# A nanobody against a Muribaculaceae transcriptional repressor

The starting design is a nanobody that lies against a transcriptional repressor from Muribaculaceae, holding it mainly through CDR2 and CDR3. Nothing here has been assayed: all structures and effects on binding are a model's predictions.

Target sequence: MDSVNKYTANIDDILQRRQVRPTANRIAIFRELLNAGGPLSMAELEERLVTIDKSGLSRTLGLFASRHLVHVIEDGSGAAKYEACQGHSDHSIDDMHPHFHCEGCGVTVCLDDTPVPLVSVPDGYEVYSVNYVIKGLCGVCASKYNS

Starting nanobody: QVQLVESGGGLVQAGGSLRLSCAASGRTSSIYSMGWYRQAPGKQRELVAAILGPWVTLYGDFVKGRFTISRGNAKNTVYLQMNSLSVEDTAVYYCAAITRRIPLYRVNNPDVVNYWGQGTQVTVSS

In silico complex, binder last:
Amino acid sequence: MDSVNKYTANIDDILQRRQVRPTANRIAIFRELLNAGGPLSMAELEERLVTIDKSGLSRTLGLFASRHLVHVIEDGSGAAKYEACQGHSDHSIDDMHPHFHCEGCGVTVCLDDTPVPLVSVPDGYEVYSVNYVIKGLCGVCASKYNS
Amino acid sequence: QVQLVESGGGLVQAGGSLRLSCAASGRTSSIYSMGWYRQAPGKQRELVAAILGPWVTLYGDFVKGRFTISRGNAKNTVYLQMNSLSVEDTAVYYCAAITRRIPLYRVNNPDVVNYWGQGTQVTVSS
Repeated sequence: MDSVNKYTANIDDILQRRQVRPTANRIAIFRELLNAGGPLSMAELEERLVTIDKSGLSRTLGLFASRHLVHVIEDGSGAAKYEACQGHSDHSIDDMHPHFHCEGCGVTVCLDDTPVPLVSVPDGYEVYSVNYVIKGLCGVCASKYNS
Repeated sequence: QVQLVESGGGLVQAGGSLRLSCAASGRTSSIYSMGWYRQAPGKQRELVAAILGPWVTLYGDFVKGRFTISRGNAKNTVYLQMNSLSVEDTAVYYCAAITRRIPLYRVNNPDVVNYWGQGTQVTVSS
């Protein structure tokens, strides 16, 4: 497949809206997160961004989390995963969606078609984020066990 | 159950401008992204411009800054301002709606589109 996927995206404007100066490395990292089919671990980002060292990636992901540009996903795999946040507020709850973690193959995917249940919190509490992860076996892994 | 209606196509001289509009109706809460694709005779349908989620905008490389996608007051309407048109822009332009989050690189593939409009003809004469 020739790489005719040539397009221009407004990543610098997105970063500036969250008060992050759009350096080349920050743009490249956020682009990879937008191009992912689901959350990425630090190791997966390192593989995609060979020109950016691990400490630079770590600092940038921390900045993105603090500015609500990314969600940090804890899926039980032992490594945090990162996903671009596309919500409007300083709290990431308005871009909330569930994830499914397959314990067979280790892949975590977004369940964009599935609503997250609404849960009330006590008066005076302030919610910053929700991490809703479903664990089990994906269709491929589950069918291997039902032979 | 989303219907998309395009308007604003027509005949224009090279160097001219057109503004396309697309209004969505029906179950519009399911729409994640909207955009424009085009198809010239004998060619494959190709991405012109899209707004993914609330803020990400994409343009095909052939646009080269000539076109601008925007949303109306309600997020159910998108516009395509096309300036500096040339004969190569002659095509049927289709409004598209996508109902799920997709990676940027997949937007070039028309198979990601869940709902299409009927299309509006744009013809650029020399």

Numbering runs sequentially along each chain and follows no antibody scheme. The binder's T57, Y59 and D61 pair through their backbones with the target's N10, T8 and K6, like neighbouring strands in a sheet. Beside them, the tip of CDR2 sits between the target's I14 helix and its Q86–H88 loop. CDR3 reaches across to the target's L34 and N35, and to an acidic patch formed by E83, D95 and D112.

## Around the target's L34 and acidic patch

The first variant combines V56->L and R100->K. The binder's V56 rests against the target's I14 and L34, while R100 only grazes its D112 and D113. The variant shows essentially unchanged predicted binding. Leucine meets the same hydrophobic partners as valine, and lysine just brushes D113. Both edits preserve the character of the side chain, which probably explains the tolerance. Neither is carried forward.

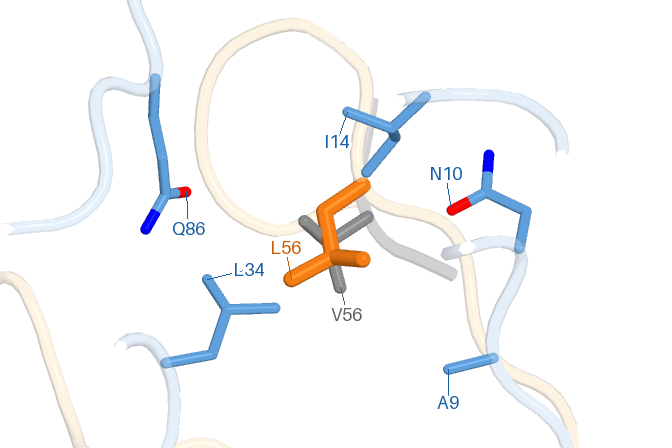
V56->L near the target's I14 and L34, with the old side chain in gray, the new one in orange and target residues in blue. Here and below, any dashes link polar atoms that lie close in one sampled model; only those that persist from model to model count as bonds in the text.

Next come Y59->H and R101->L together. The binder's Y59 pairs with the backbone of the target's T8. Its R101 forms salt bridges to the target's E83 and D95, and hydrogen bonds to D112 and the backbone of A84. It would seem that these edits leave predicted affinity lower than that of the starting design. The model cannot place this variant with confidence. Removing a positive charge from an acidic patch is a plausible cause, though this pair alone cannot separate the edits.

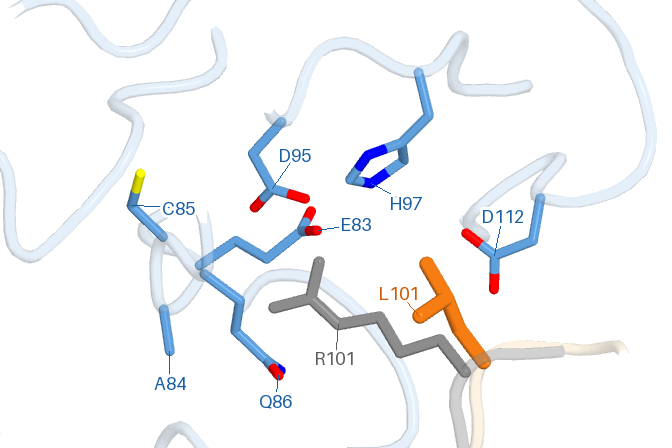
R101->L, with the variant laid onto the earlier design's pose, near the target's E83, D95 and D112.

L104->W changes a leucine that nestles among the target's Y7, L34 and N35 and makes a backbone hydrogen bond with L34. With the binder modified this way, its modelled affinity falls. No reliable arrangement of the complex emerges, so there are no new contacts to read. My inference is that the indole fits poorly in a recess that suits leucine.

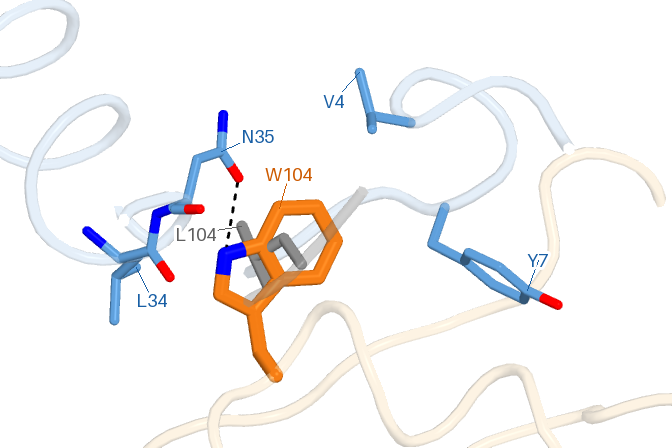
L104->W beside the target's V4, Y7, L34 and N35.

R101->H alters only the arginine that bridges the target's E83 and D95. The variant is predicted to perform worse than the best design so far, which is still the starting one. Its position on the target is uncertain. Histidine is shorter than arginine and mostly uncharged at neutral pH, so it probably lacks both the reach and the charge to engage those carboxylates.

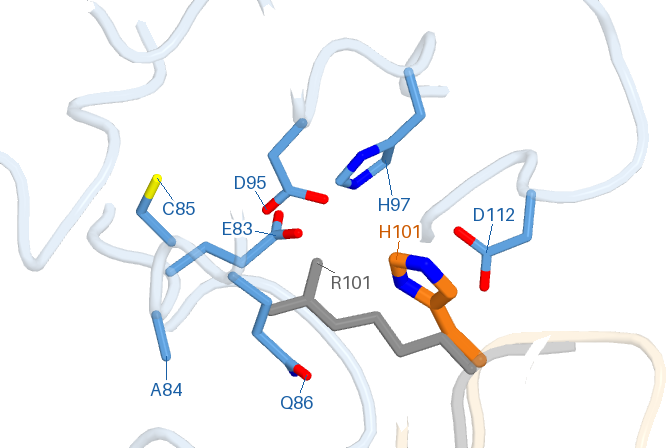
R101->H, with the variant overlaid on the earlier design's pose, among the target's E83, A84, D95 and D112.

## The CDR2 strand and the middle of CDR3

T57->H falls in the paired strand, where the binder's threonine hydrogen-bonds through its backbone to the target's N10. The variant shows about the same computed binding. Histidine keeps those bonds and also leans on N10, while elsewhere the binder's R101 loses its backbone bond to the target's D112. An interaction made through the main chain can plausibly survive a change of side chain.

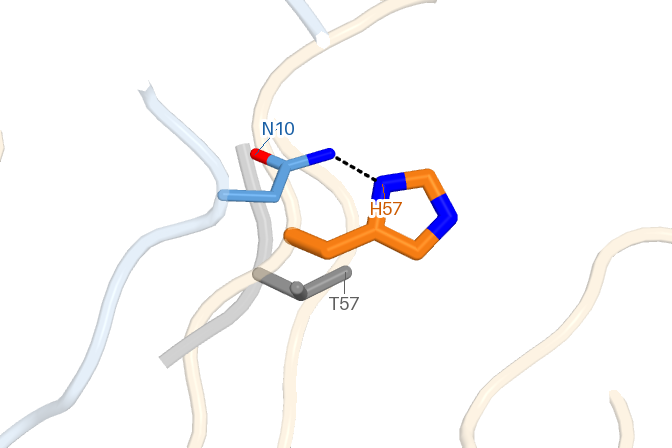
T57->H next to the target's N10.

L104->T puts a small polar residue in place of the leucine lying against the target's Y7, L34 and N35. This appears to leave expected affinity lower. The model finds no convincing placement for the binder. With tryptophan also unfavourable here, the site seems to ask for a particular size and shape of hydrophobic side chain, and threonine probably fills too little of it.

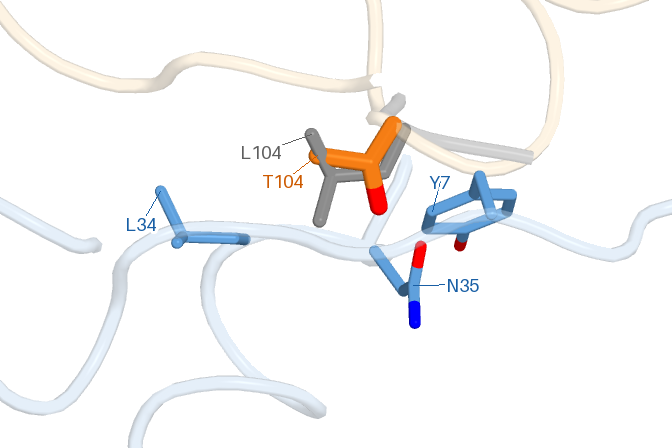
L104->T, with the variant laid onto the earlier design's pose, beside the target's Y7, L34 and N35.

R101->L now appears alone, replacing the arginine paired with the target's E83 and D95. Through this one edit, the binder's predicted affinity falls. Again the complex is too uncertain for its contacts to be read. Leucine offers nothing to a carboxylate, and this edit could account for the earlier decline with Y59->H, whose own effect remains unknown.

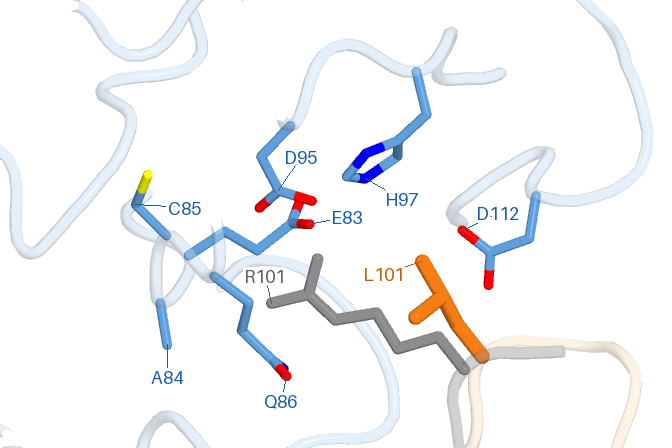
R101->L, with the variant superimposed on the earlier design's pose, near the target's E83, D95, H97 and D112.

T57->E brings a negative charge to the position whose backbone pairs with the target's N10. The variant is modelled to perform on par with the best design so far. Glutamate preserves the backbone bonds and lies against N10, although the binder's W55 loses touch with the target's G87 and H88, and R101 loses its backbone bond to the target's D112. Threonine, histidine and glutamate all serve, which suggests that the main chain does the work here. The starting design remains the reference.

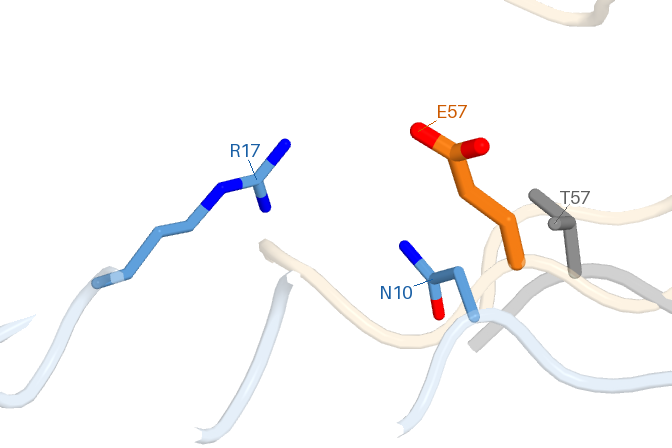
T57->E with the target's N10 and R17.

## The CDR2 tip and the length of CDR3

W55->I replaces a tryptophan that spreads across the target's R17, R18, G87 and H88 and bonds through its backbone to N10. The variant shows greatly improved predicted binding and becomes the best design so far. Isoleucine keeps the N10 bond and the H88 contact, leaves the arginines, and settles against the target's I14 and Q86. A compact, branched side chain probably fits between helix and loop more comfortably than a broad ring. Contacts also shift around the binder's V56, D61 and R101, so some of the benefit may come from a reseating of the whole nanobody.

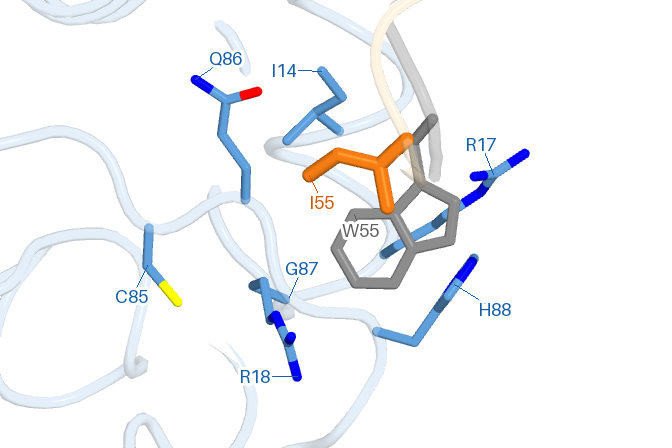
W55->I among the target's I14, R17, R18, Q86 and H88.

With I55 in place, R101->I removes an arginine that now forms salt bridges to the target's D95 and D112 and a hydrogen bond to its H97. It would seem that this leaves computed affinity far lower. The model gives no trustworthy geometry for the complex. The arginine's partners have shifted, but its surroundings are still acidic, and isoleucine presumably suits them as poorly as leucine does.

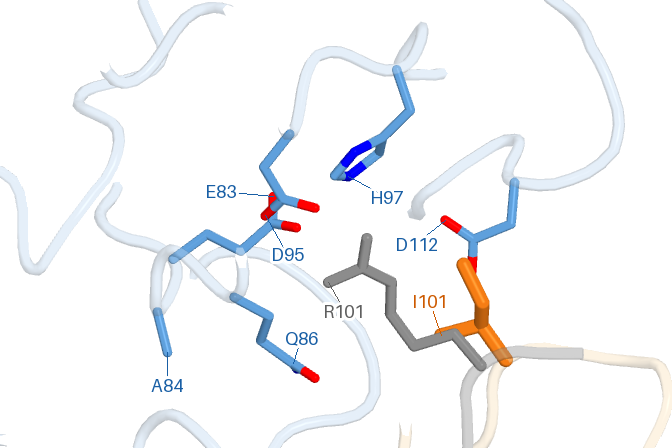
R101->I, with the variant laid onto the earlier design's pose, near the target's D95, H97 and D112.

P103->N changes a proline that sits against the target's N35 and G37. With this edit, the binder's predicted affinity holds steady. Asparagine hydrogen-bonds to the backbone of the target's A36 and G37, and its own backbone reaches D112. Meanwhile the binder's L104 and Y105 lose their backbone bonds to the target's L34 and N35. The gains and losses may simply cancel, and proline stays.

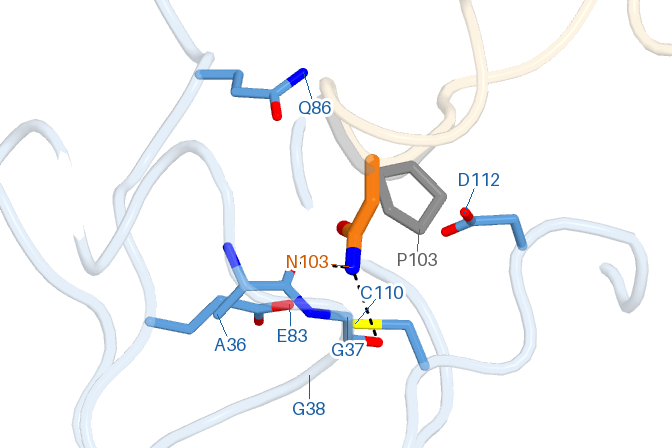
P103->N, with the old binder laid onto the new pose, near the target's A36, G37 and D112.

Y105->N replaces a tyrosine that touches the target's N35 and bonds to it through the main chain. The variant is predicted to perform better than the best design so far, and the edit is carried forward. Asparagine makes the same kinds of contact with N35, and the binder's L104 now also touches the target's A9. That small difference does not clearly explain the improvement.

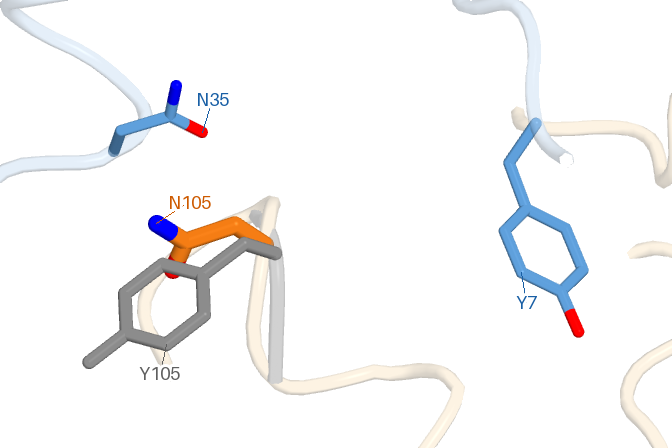
Y105->N beside the target's Y7 and N35.

R101->K and L104->T are then made together. At this stage the arginine bridges the target's D95 and D112, and the leucine contacts its A9, L34 and N35. The variant shows sharply reduced binding in the model. Lysine finds a salt bridge with the target's E83 and still touches D112, but the earlier bridges are gone. Threonine stays bonded to the backbone of L34 and touches the target's Y7, while losing A9 and N35. Since L104->T is unfavourable alone, the lysine's share of the decline cannot be judged.

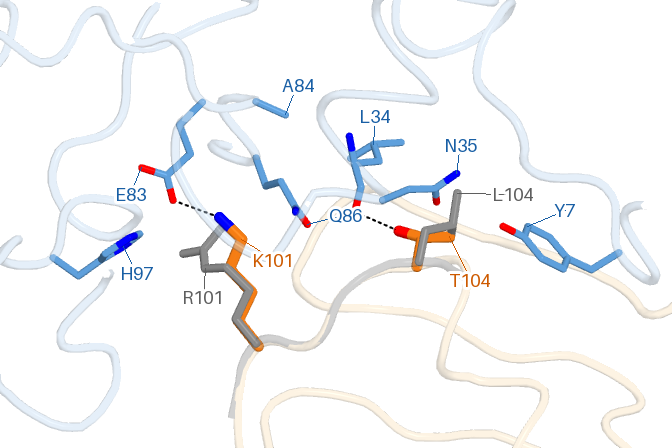
R101->K and L104->T with the target's Y7, L34, N35, E83 and H97.

## The target's Q86–H88 loop and its surroundings

P54->E comes paired with N108->A. The binder's P54 lies against the target's Q86 and H88, and its N108 against the target's Y7. The pair appears to leave predicted affinity higher, and both edits join the best design so far. E54 makes a backbone-to-backbone bond with Q86, bonds to the backbone of H88 and touches the target's G87 and H88, though it comes close to the like charge of the target's D94. A108 keeps the Y7 contact.

Farther away, the binder's Y32, E46 and L47 gain hydrogen bonds to the target's D95, N5 and Y7, respectively, while R101 gives up its salt bridge to the target's D112. Replacing proline frees a backbone amide and relaxes the loop, which may permit the new pairing, but neither edit is tested alone.

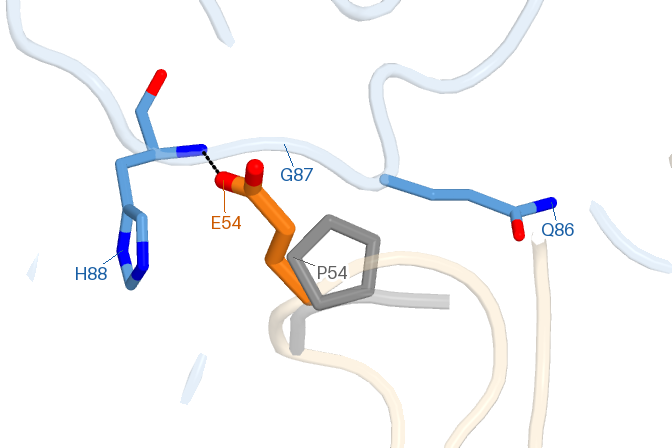
P54->E against the target's Q86, G87 and H88.

T57->Y is combined with R101->D. The threonine hydrogen-bonds to the target's N10, while the arginine now bridges the target's E83 and D95, bonds to the backbones of A84 and D95, and rests on H97. With these edits, the binder's modelled affinity falls steeply. Tyrosine retains the backbone bonds to N10. Aspartate bonds to the target's Q86 and sits against D95 with no salt bridge, and the binder's E46 and L47 lose their bonds to the target. An acid placed among acids is the likelier cause, given the tolerance seen at position 57, though tyrosine may contribute.

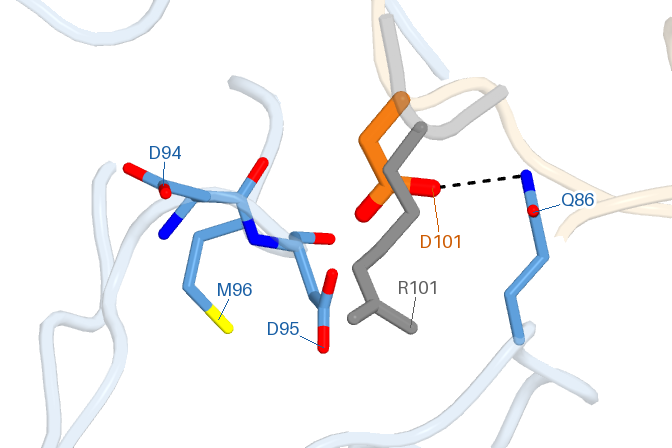
R101->D, with the old binder laid onto the new pose, near the target's Q86, D94 and D95.

## The interface as a whole

The best design overall carries P54->E, W55->I, Y105->N and N108->A. It is predicted to bind far better than the starting design, and its interface is modelled with confidence.

Its sequence: QVQLVESGGGLVQAGGSLRLSCAASGRTSSIYSMGWYRQAPGKQRELVAAILGEIVTLYGDFVKGRFTISRGNAKNTVYLQMNSLSVEDTAVYYCAAITRRIPLNRVANPDVVNYWGQGTQVTVSS

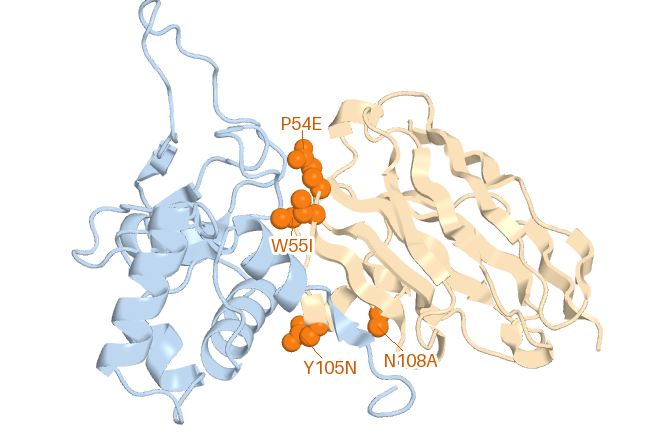
The whole final complex, with the target in pale blue, the binder in pale orange and the side chains that differ from the start as orange spheres.

The predictions favour a binder that pairs its backbone at positions 57, 59 and 61 with the target's K6–N10 stretch, with considerable freedom in the side chain at 57. They are much stricter in CDR3. Binder position 101 does best with arginine, long and positively charged, reaching into the target's acidic patch. Leucine, isoleucine and histidine are to be avoided there, and lysine and aspartate appear only in unfavourable pairs. Position 104 does best with leucine against the target's L34 and N35, and both bulky tryptophan and small, polar threonine are disfavoured.

At the CDR2 tip, the predictions strongly prefer compact, hydrophobic isoleucine to tryptophan at 55. They also favour asparagine over tyrosine at 105, and glutamate at 54 together with alanine at 108. New hydrogen bonds that come at the expense of existing ones, as with asparagine at 103, bring no predicted gain.